Antibody variants against a putative pterin-4-alpha-carbinolamine dehydratase

The target, a putative pterin-4-alpha-carbinolamine dehydratase from Acidobacteriota: MSDPLDSTQLNAALATLPGWSLQGNAIQRQFTITSFPDAVAVLTRLAFEAESVDHHPDFVLEYRRLTVRFWTHTANGVTQKDVDGARTAERLVGQYAVFEK

The starting antibody Fv: VH: QVQLVQSGAEVKKPGASVKVSCKASGYTFTDYYMNWMRQAPGQGLEWMGWINADNGDATYADKFQGRVTFTLDTSISTAYMELSRLRSDDTAVYYCARLPTVSGGGSTAYWGQGTLVTVSS VL: DVVMTQSPLSLPVTLGQPASISCRSSQSVADSLGLNLLHWYLQKPGQSPQLLIYLASNRASGVPDRFSGSGSGTDFTLKISRVEAEDVGVYYCMQQLEVPLTFGQGTKLEIK

Folding the sequences together gives this model.
Amino acid sequence: MSDPLDSTQLNAALATLPGWSLQGNAIQRQFTITSFPDAVAVLTRLAFEAESVDHHPDFVLEYRRLTVRFWTHTANGVTQKDVDGARTAERLVGQYAVFEK
Amino acid sequence: QVQLVQSGAEVKKPGASVKVSCKASGYTFTDYYMNWMRQAPGQGLEWMGWINADNGDATYADKFQGRVTFTLDTSISTAYMELSRLRSDDTAVYYCARLPTVSGGGSTAYWGQGTLVTVSS
Amino acid sequence: DVVMTQSPLSLPVTLGQPASISCRSSQSVADSLGLNLLHWYLQKPGQSPQLLIYLASNRASGVPDRFSGSGSGTDFTLKISRVEAEDVGVYYCMQQLEVPLTFGQGTKLEIK
């Protein structure tokens, strides 16, 4: 089992992940991708990555807005697996045209 | 287009406090941590700490714990650093900065122009 | 605290010649995914630091390709293939993995 990150560790992780925030017991970010097909593609690629590492985010897709939420149920909070998942999401989304906010 | 503009130079006596402002523009202020560094004359760079602009959580380097406070006014995209009980070895240029991230695509860093704080008897 | 040690601390170079600066950390600055959170800055005389290299080897936007970074874990190198007059200043490495964030002592590059 992974231990939840303490506040110092979590802040260090979030300092490198712009747009990600702690929302309750999870970290999350909403992406606005420039087309709906690309938003579906990002979601699909994230799903394959999540399956390969056996650690799955929550997704919400609203047209071109994709919200990605990571937390670890067995730790009731955020672990390093969730931070790694967020970094994977950033890498994959970075291959697509997105709206900057 | 990203800019960090700091308040002007200050001259203070030992025992006083100083508050330096850092106004950000050209990006979503609450998405990034704001860092504070200082540089004494002829010396290297020293990290003082950071603040999470989303929620106001600050971390201070041990050397400054108890003397420095970071605050925000998100309505004007401004960060503040206040250093109290000043002494002569606090004479330095103080910088705010947005440091590199691990996001995809190119990354960069933005530093304010620096604020000289001179502490003299 | 992660101690960052640069060498040399003073680097006189003839214009047009290469330059190399070493940065060693007291412990690994690679994260859990193997990403090196090590950056290089140049501080030109009278100016704020400017980012040259991020994550050990990536040039920041606008930085000429004569600058390159390499290394991993604890040993890092900044190279300038052909020094120009505008390269004068103090070079700092900085690690961003562990709190407190720490800088090397600086390497003053000057034209001899």

The site includes the target's helical stretch from Asn11 to Thr16, the following loop at Pro18, and a helical surface around Asp84 and Arg87. Antibody residues carry H: for heavy or L: for light, numbered sequentially along each chain; target residues have no prefix. All structures and outcomes here come from comparing computer predictions, and none is measured.

What happens with H:tyrosine 32 to phenylalanine plus H:tyrosine 33 to arginine? H:Tyr32 rests on Pro18, while H:Tyr33 lies against Asn11, Leu14 and Ala15 and hydrogen-bonds to Asn11.

Prediction: The variant is predicted to bind far worse than the start and has no reliable placement. Arginine may suit this partly nonpolar patch poorly, though either replacement could contribute.

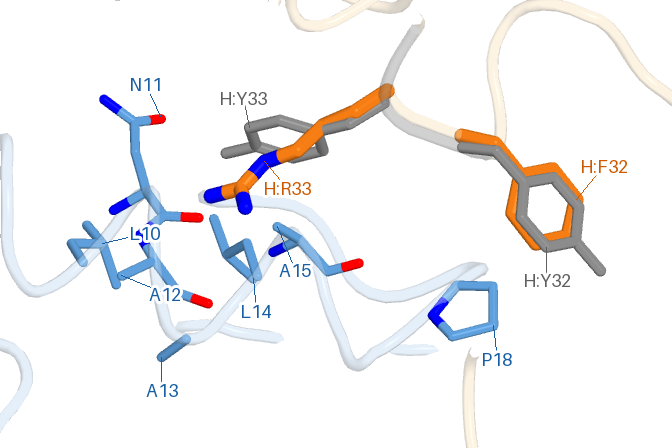
H:Phe32 and H:Arg33 overlaid on the earlier pose near Asn11 and Pro18, with old side chains gray, new ones orange and target residues blue. Dashes in these pictures mark polar contacts in a single prediction; the text follows the consensus of the predictions, so the two can differ.

How about H:tyrosine 32 to arginine with L:aspartate 31 to lysine? The tyrosine touches Pro18, and the aspartate forms a salt bridge with Arg87.

Prediction: Much worse binding is expected, with the pose uncertain. Lysine facing Arg87 could turn attraction into repulsion, but its effect is not isolated.

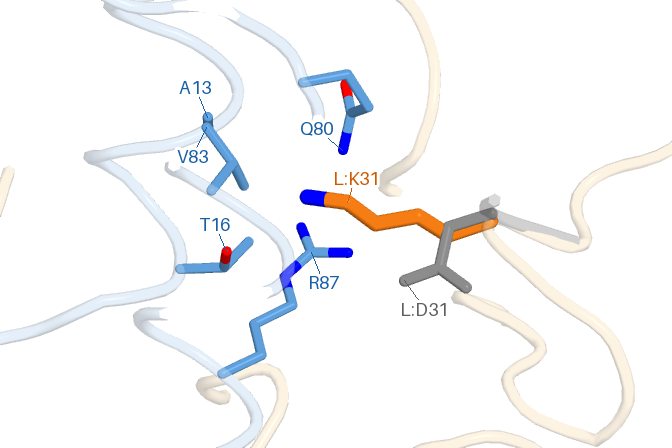
L:Lys31 overlaid on the earlier pose near Thr16 and Arg87.

What follows from H:tyrosine 33 to threonine and L:leucine 37 to aspartate? H:Tyr33 covers Asn11, Leu14 and Ala15; L:Leu37 makes no lasting contact.

Prediction: Modelled binding is far worse, and no dependable pose emerges. Threonine may be too short to cover the patch, and the added charge may also cost something.

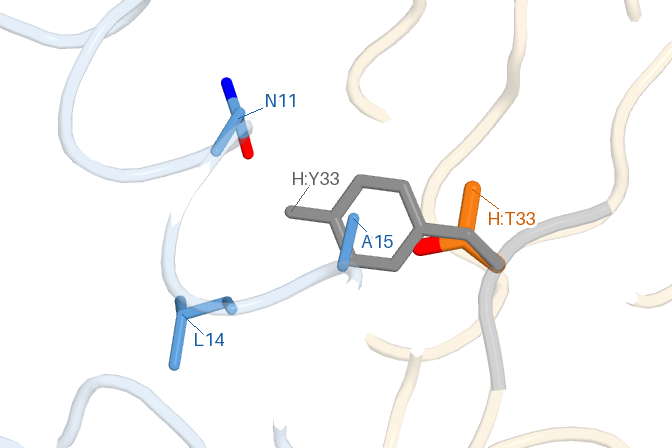
H:Thr33 overlaid on the earlier pose beside Asn11, Leu14 and Ala15.

What about H:aspartate 54 to threonine with L:aspartate 31 to tyrosine? The first aspartate grazes Ser21, and the second pairs with Arg87.

Prediction: This variant is predicted to bind much worse, with no trustworthy placement. Both variants that remove L:Asp31 fare badly, suggesting its salt bridge matters, although each carries another replacement.

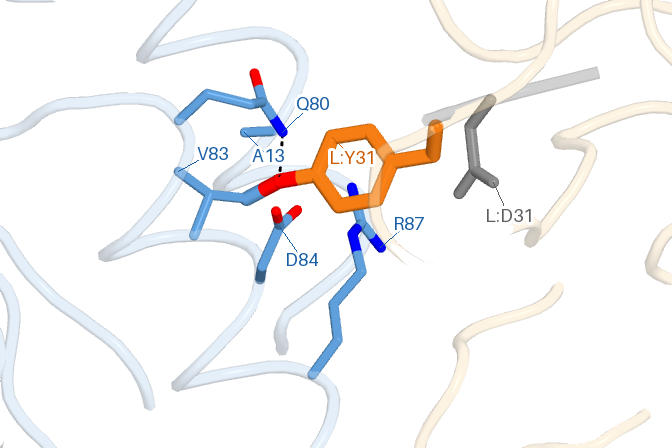
L:Tyr31 near Gln80, Asp84 and Arg87.

How do H:tryptophan 50 to arginine and L:leucine 33 to alanine fare? The tryptophan sits against Ala12 and Ala15, the leucine against Asp84.

Prediction: Computed binding is far worse and the pose is unresolved. Both replacements give up nonpolar surface that probably helps seat the antibody.

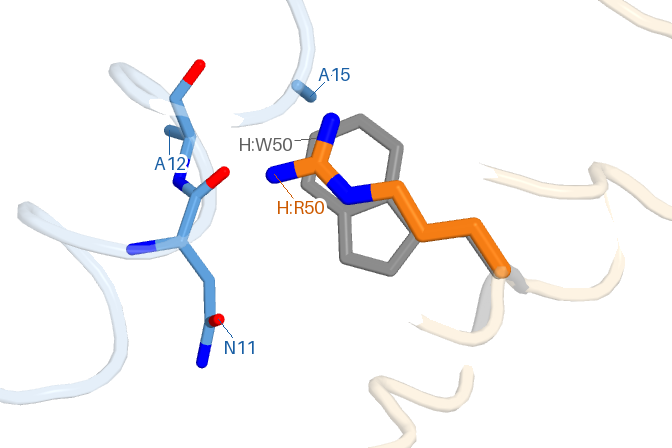
H:Arg50 overlaid on the earlier pose beside Ala12 and Ala15.

What does H:tyrosine 33 to glutamate do alone, where the ring meets Asn11, Leu14 and Ala15?

Prediction: It is predicted to bind far worse, again without a reliable pose. This patch apparently cannot accept a charged group in place of a ring.

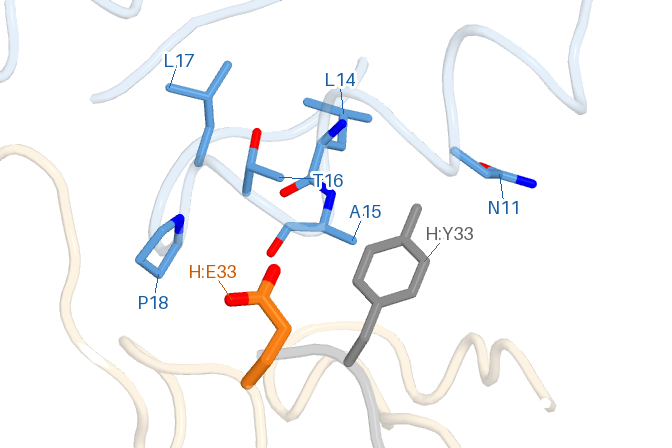
H:Glu33 near Asn11, Leu14 and Ala15.

And H:tyrosine 33 to phenylalanine? Besides covering that patch, the tyrosine hydrogen-bonds to both the side chain and backbone of Asn11.

Prediction: Better binding is predicted, and this variant becomes the working design. H:Phe33 touches the same residues without the hydrogen bonds. The ring seems to be what counts, and the hydroxyl's bonds may not repay the cost of removing it from water.

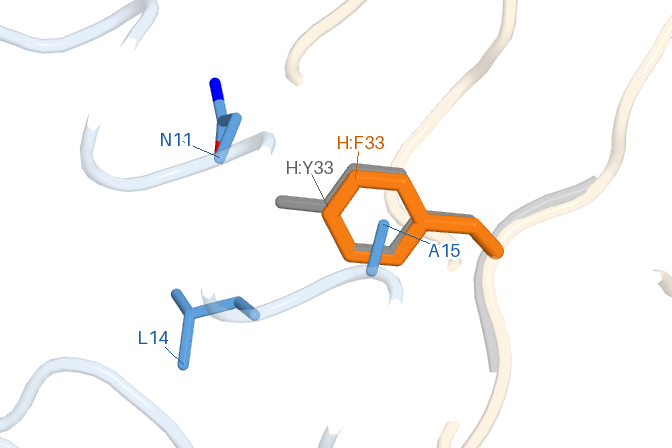
H:Phe33 beside Asn11, Leu14 and Ala15.

What comes of H:serine 103 to histidine, in the third heavy-chain binding loop, where serine touches Pro18?

Prediction: The variant is expected to bind worse than the working design. Histidine keeps Pro18 and hydrogen-bonds to Glu90, but H:Thr28 loses its bond to the Lys101 backbone and L:Leu33 leaves Arg87. The larger side chain may shift the whole antibody.

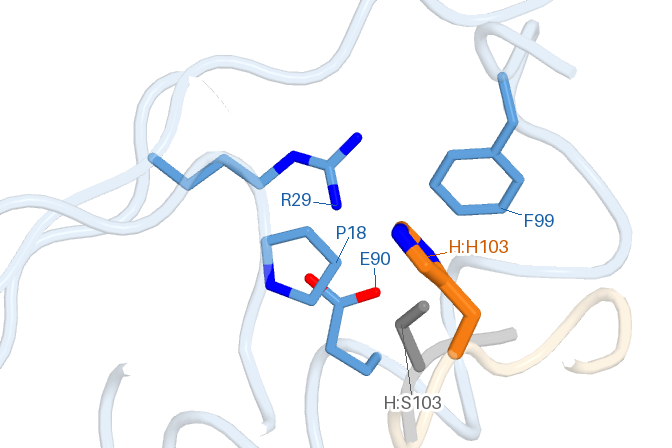
H:His103 near Pro18 and Glu90.

How does H:phenylalanine 33 to tryptophan play out against Asn11, Leu14 and Ala15?

Prediction: Binding is computed to be worse. Tryptophan retains those contacts and bonds to the Leu14 backbone, yet H:Asp31 no longer rests on Gly19. The bigger ring probably displaces its own loop.

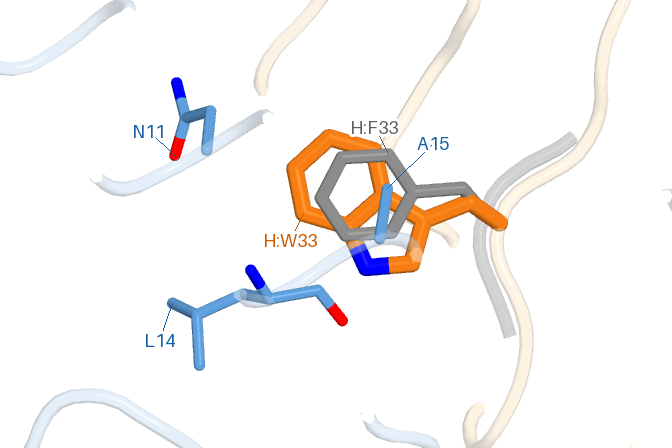
H:Trp33 beside Asn11, Leu14 and Ala15.

What if H:aspartate 54 to glutamate accompanies H:serine 103 to histidine? The aspartate skims Ser21, and the serine meets Pro18.

Prediction: The pair is predicted to bind worse. H:Glu54 reaches Ser21 more fully, but H:His103 holds no consistent contact. The longer acid apparently fails to offset the histidine.

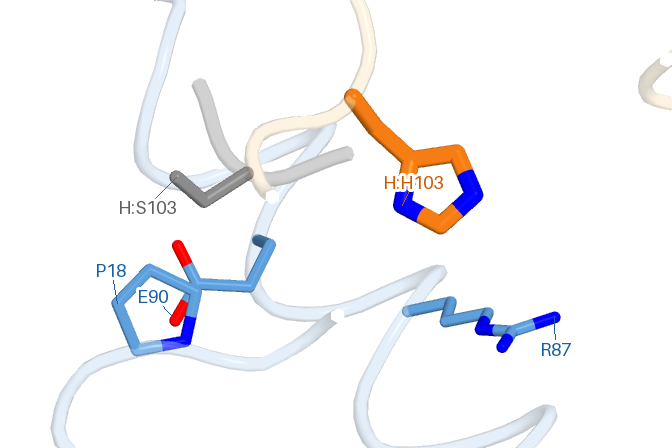
H:His103 with Pro18, Arg87 and Glu90.

What happens with H:glycine 105 to lysine, at a loop position with no regular target contact?

Prediction: Modelled binding is better, so H:Lys105 joins H:Phe33 in the working design. It lies against Gly94 and hydrogen-bonds to the backbones of Gly94 and Tyr96. Its long, positive side chain plausibly suits carbonyl oxygens exposed where the helix ends.

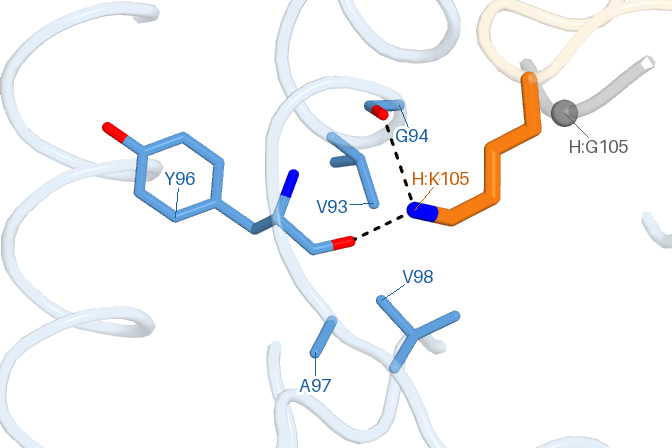
H:Lys105 near Gly94 and Tyr96.

How about H:threonine 101 to leucine with H:glycine 104 to glutamine? The threonine rests on Thr16 and Pro18, while the glycine brushes Glu90, Arg91 and Gly94.

Prediction: Far worse binding is expected. Leucine keeps the threonine's contacts and glutamine meets Arg91, but H:Lys105 loses its bond to Gly94. Extra bulk at either position may distort the loop.

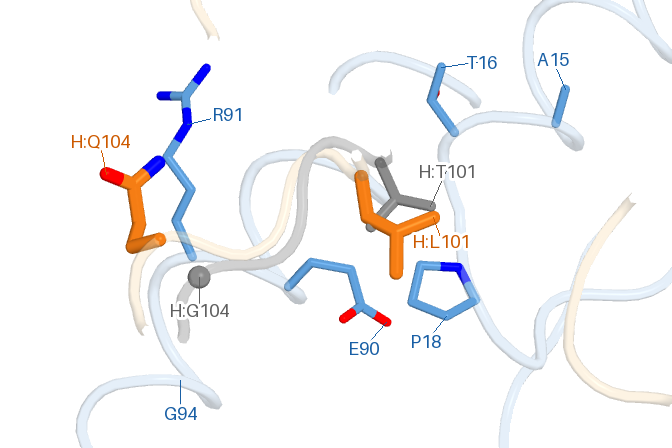
H:Leu101 and H:Gln104 near Thr16, Pro18 and Arg91.

What do H:serine 103 to asparagine and L:serine 32 to proline bring? H:Ser103 now only grazes Glu90, and L:Ser32 hydrogen-bonds to Gln80 and Asp84.

Prediction: This variant is predicted to bind worse. Asparagine touches Pro18, while proline stays against Gln80 but forms neither hydrogen bond. That loss is a plausible cause, though asparagine may share the blame.

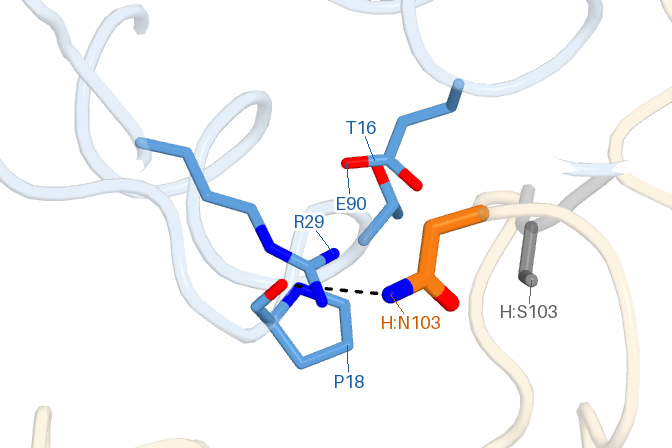
H:Asn103 near Pro18 and Glu90.

What of H:threonine 108 to serine with L:leucine 37 to phenylalanine? Neither original residue contacts the target consistently.

Prediction: Binding is predicted to be better, and both replacements enter the working design. L:Phe37 lies against Thr16 and Arg87, and H:Gly104 gains a backbone hydrogen bond with Glu90, although H:Val102, L:Ser32 and L:Leu33 give up some packing. H:Ser108 has no lasting contact, so a ring filling spare space is the likelier explanation, but the effects are not separated.

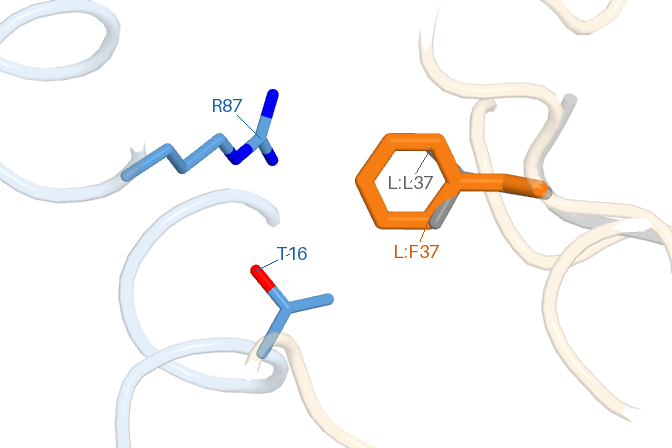
L:Phe37 beside Thr16 and Arg87.

How do H:glycine 104 to alanine and L:serine 32 to methionine fare? The glycine bonds to the Glu90 backbone, and the serine to Asp84.

Prediction: Computed binding is much worse. Alanine touches Glu90 and Val93, methionine only skims Gln80 and Asp84, and both hydrogen bonds disappear. H:Lys105 also loses its packing against Gly94. The loop may need glycine to approach closely, and methionine cannot substitute for a hydroxyl.

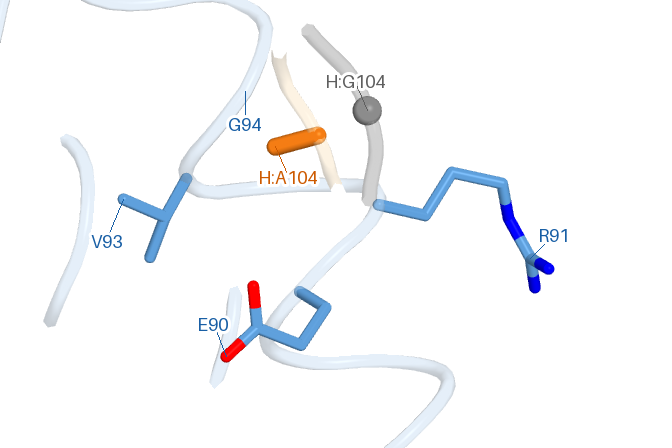
H:Ala104 near Glu90 and Val93.

The best design overall carries H:Phe33, H:Lys105, H:Ser108 and L:Phe37. It is predicted to bind far better than the start, with a confidently modelled interface.

Its sequence: VH: QVQLVQSGAEVKKPGASVKVSCKASGYTFTDYFMNWMRQAPGQGLEWMGWINADNGDATYADKFQGRVTFTLDTSISTAYMELSRLRSDDTAVYYCARLPTVSGKGSSAYWGQGTLVTVSS VL: DVVMTQSPLSLPVTLGQPASISCRSSQSVADSLGLNFLHWYLQKPGQSPQLLIYLASNRASGVPDRFSGSGSGTDFTLKISRVEAEDVGVYYCMQQLEVPLTFGQGTKLEIK

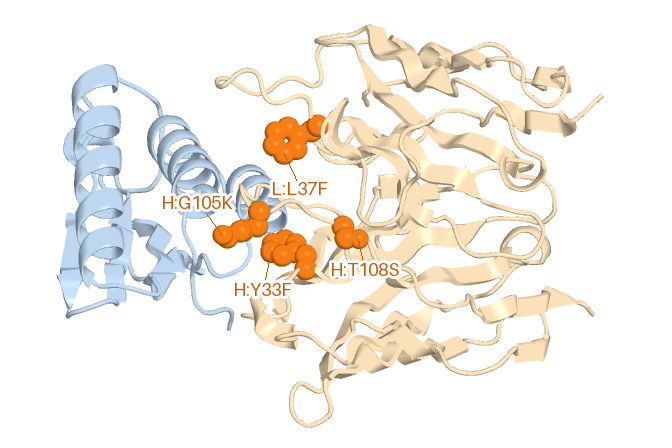
The final complex, with the target pale blue, the antibody pale orange and side chains that differ from the start as orange spheres.

Against this target, the predictions favor aromatic rings along the helix from Asn11 to Thr16: H:Phe33 over Leu14 and Ala15, H:Trp50 over Ala12, and probably L:Phe37 between Thr16 and Arg87. On the charged surface, they favor acidic L:Asp31 facing Arg87 and the small hydroxyl side chain of L:Ser32 facing Asp84. The third heavy-chain loop does best with backbone bonds from H:Val102 to Thr16 and H:Gly104 to Glu90, and with H:Lys105 reaching Gly94 and Tyr96.

The predictions disfavor a charge or a larger ring in place of H:Phe33, and histidine in place of H:Ser103. Paired replacements also caution against removing L:Asp31 or L:Ser32, or adding bulk at H:Thr101 and H:Gly104. In these models, a new hydrogen bond is worth little if it unsettles contacts elsewhere.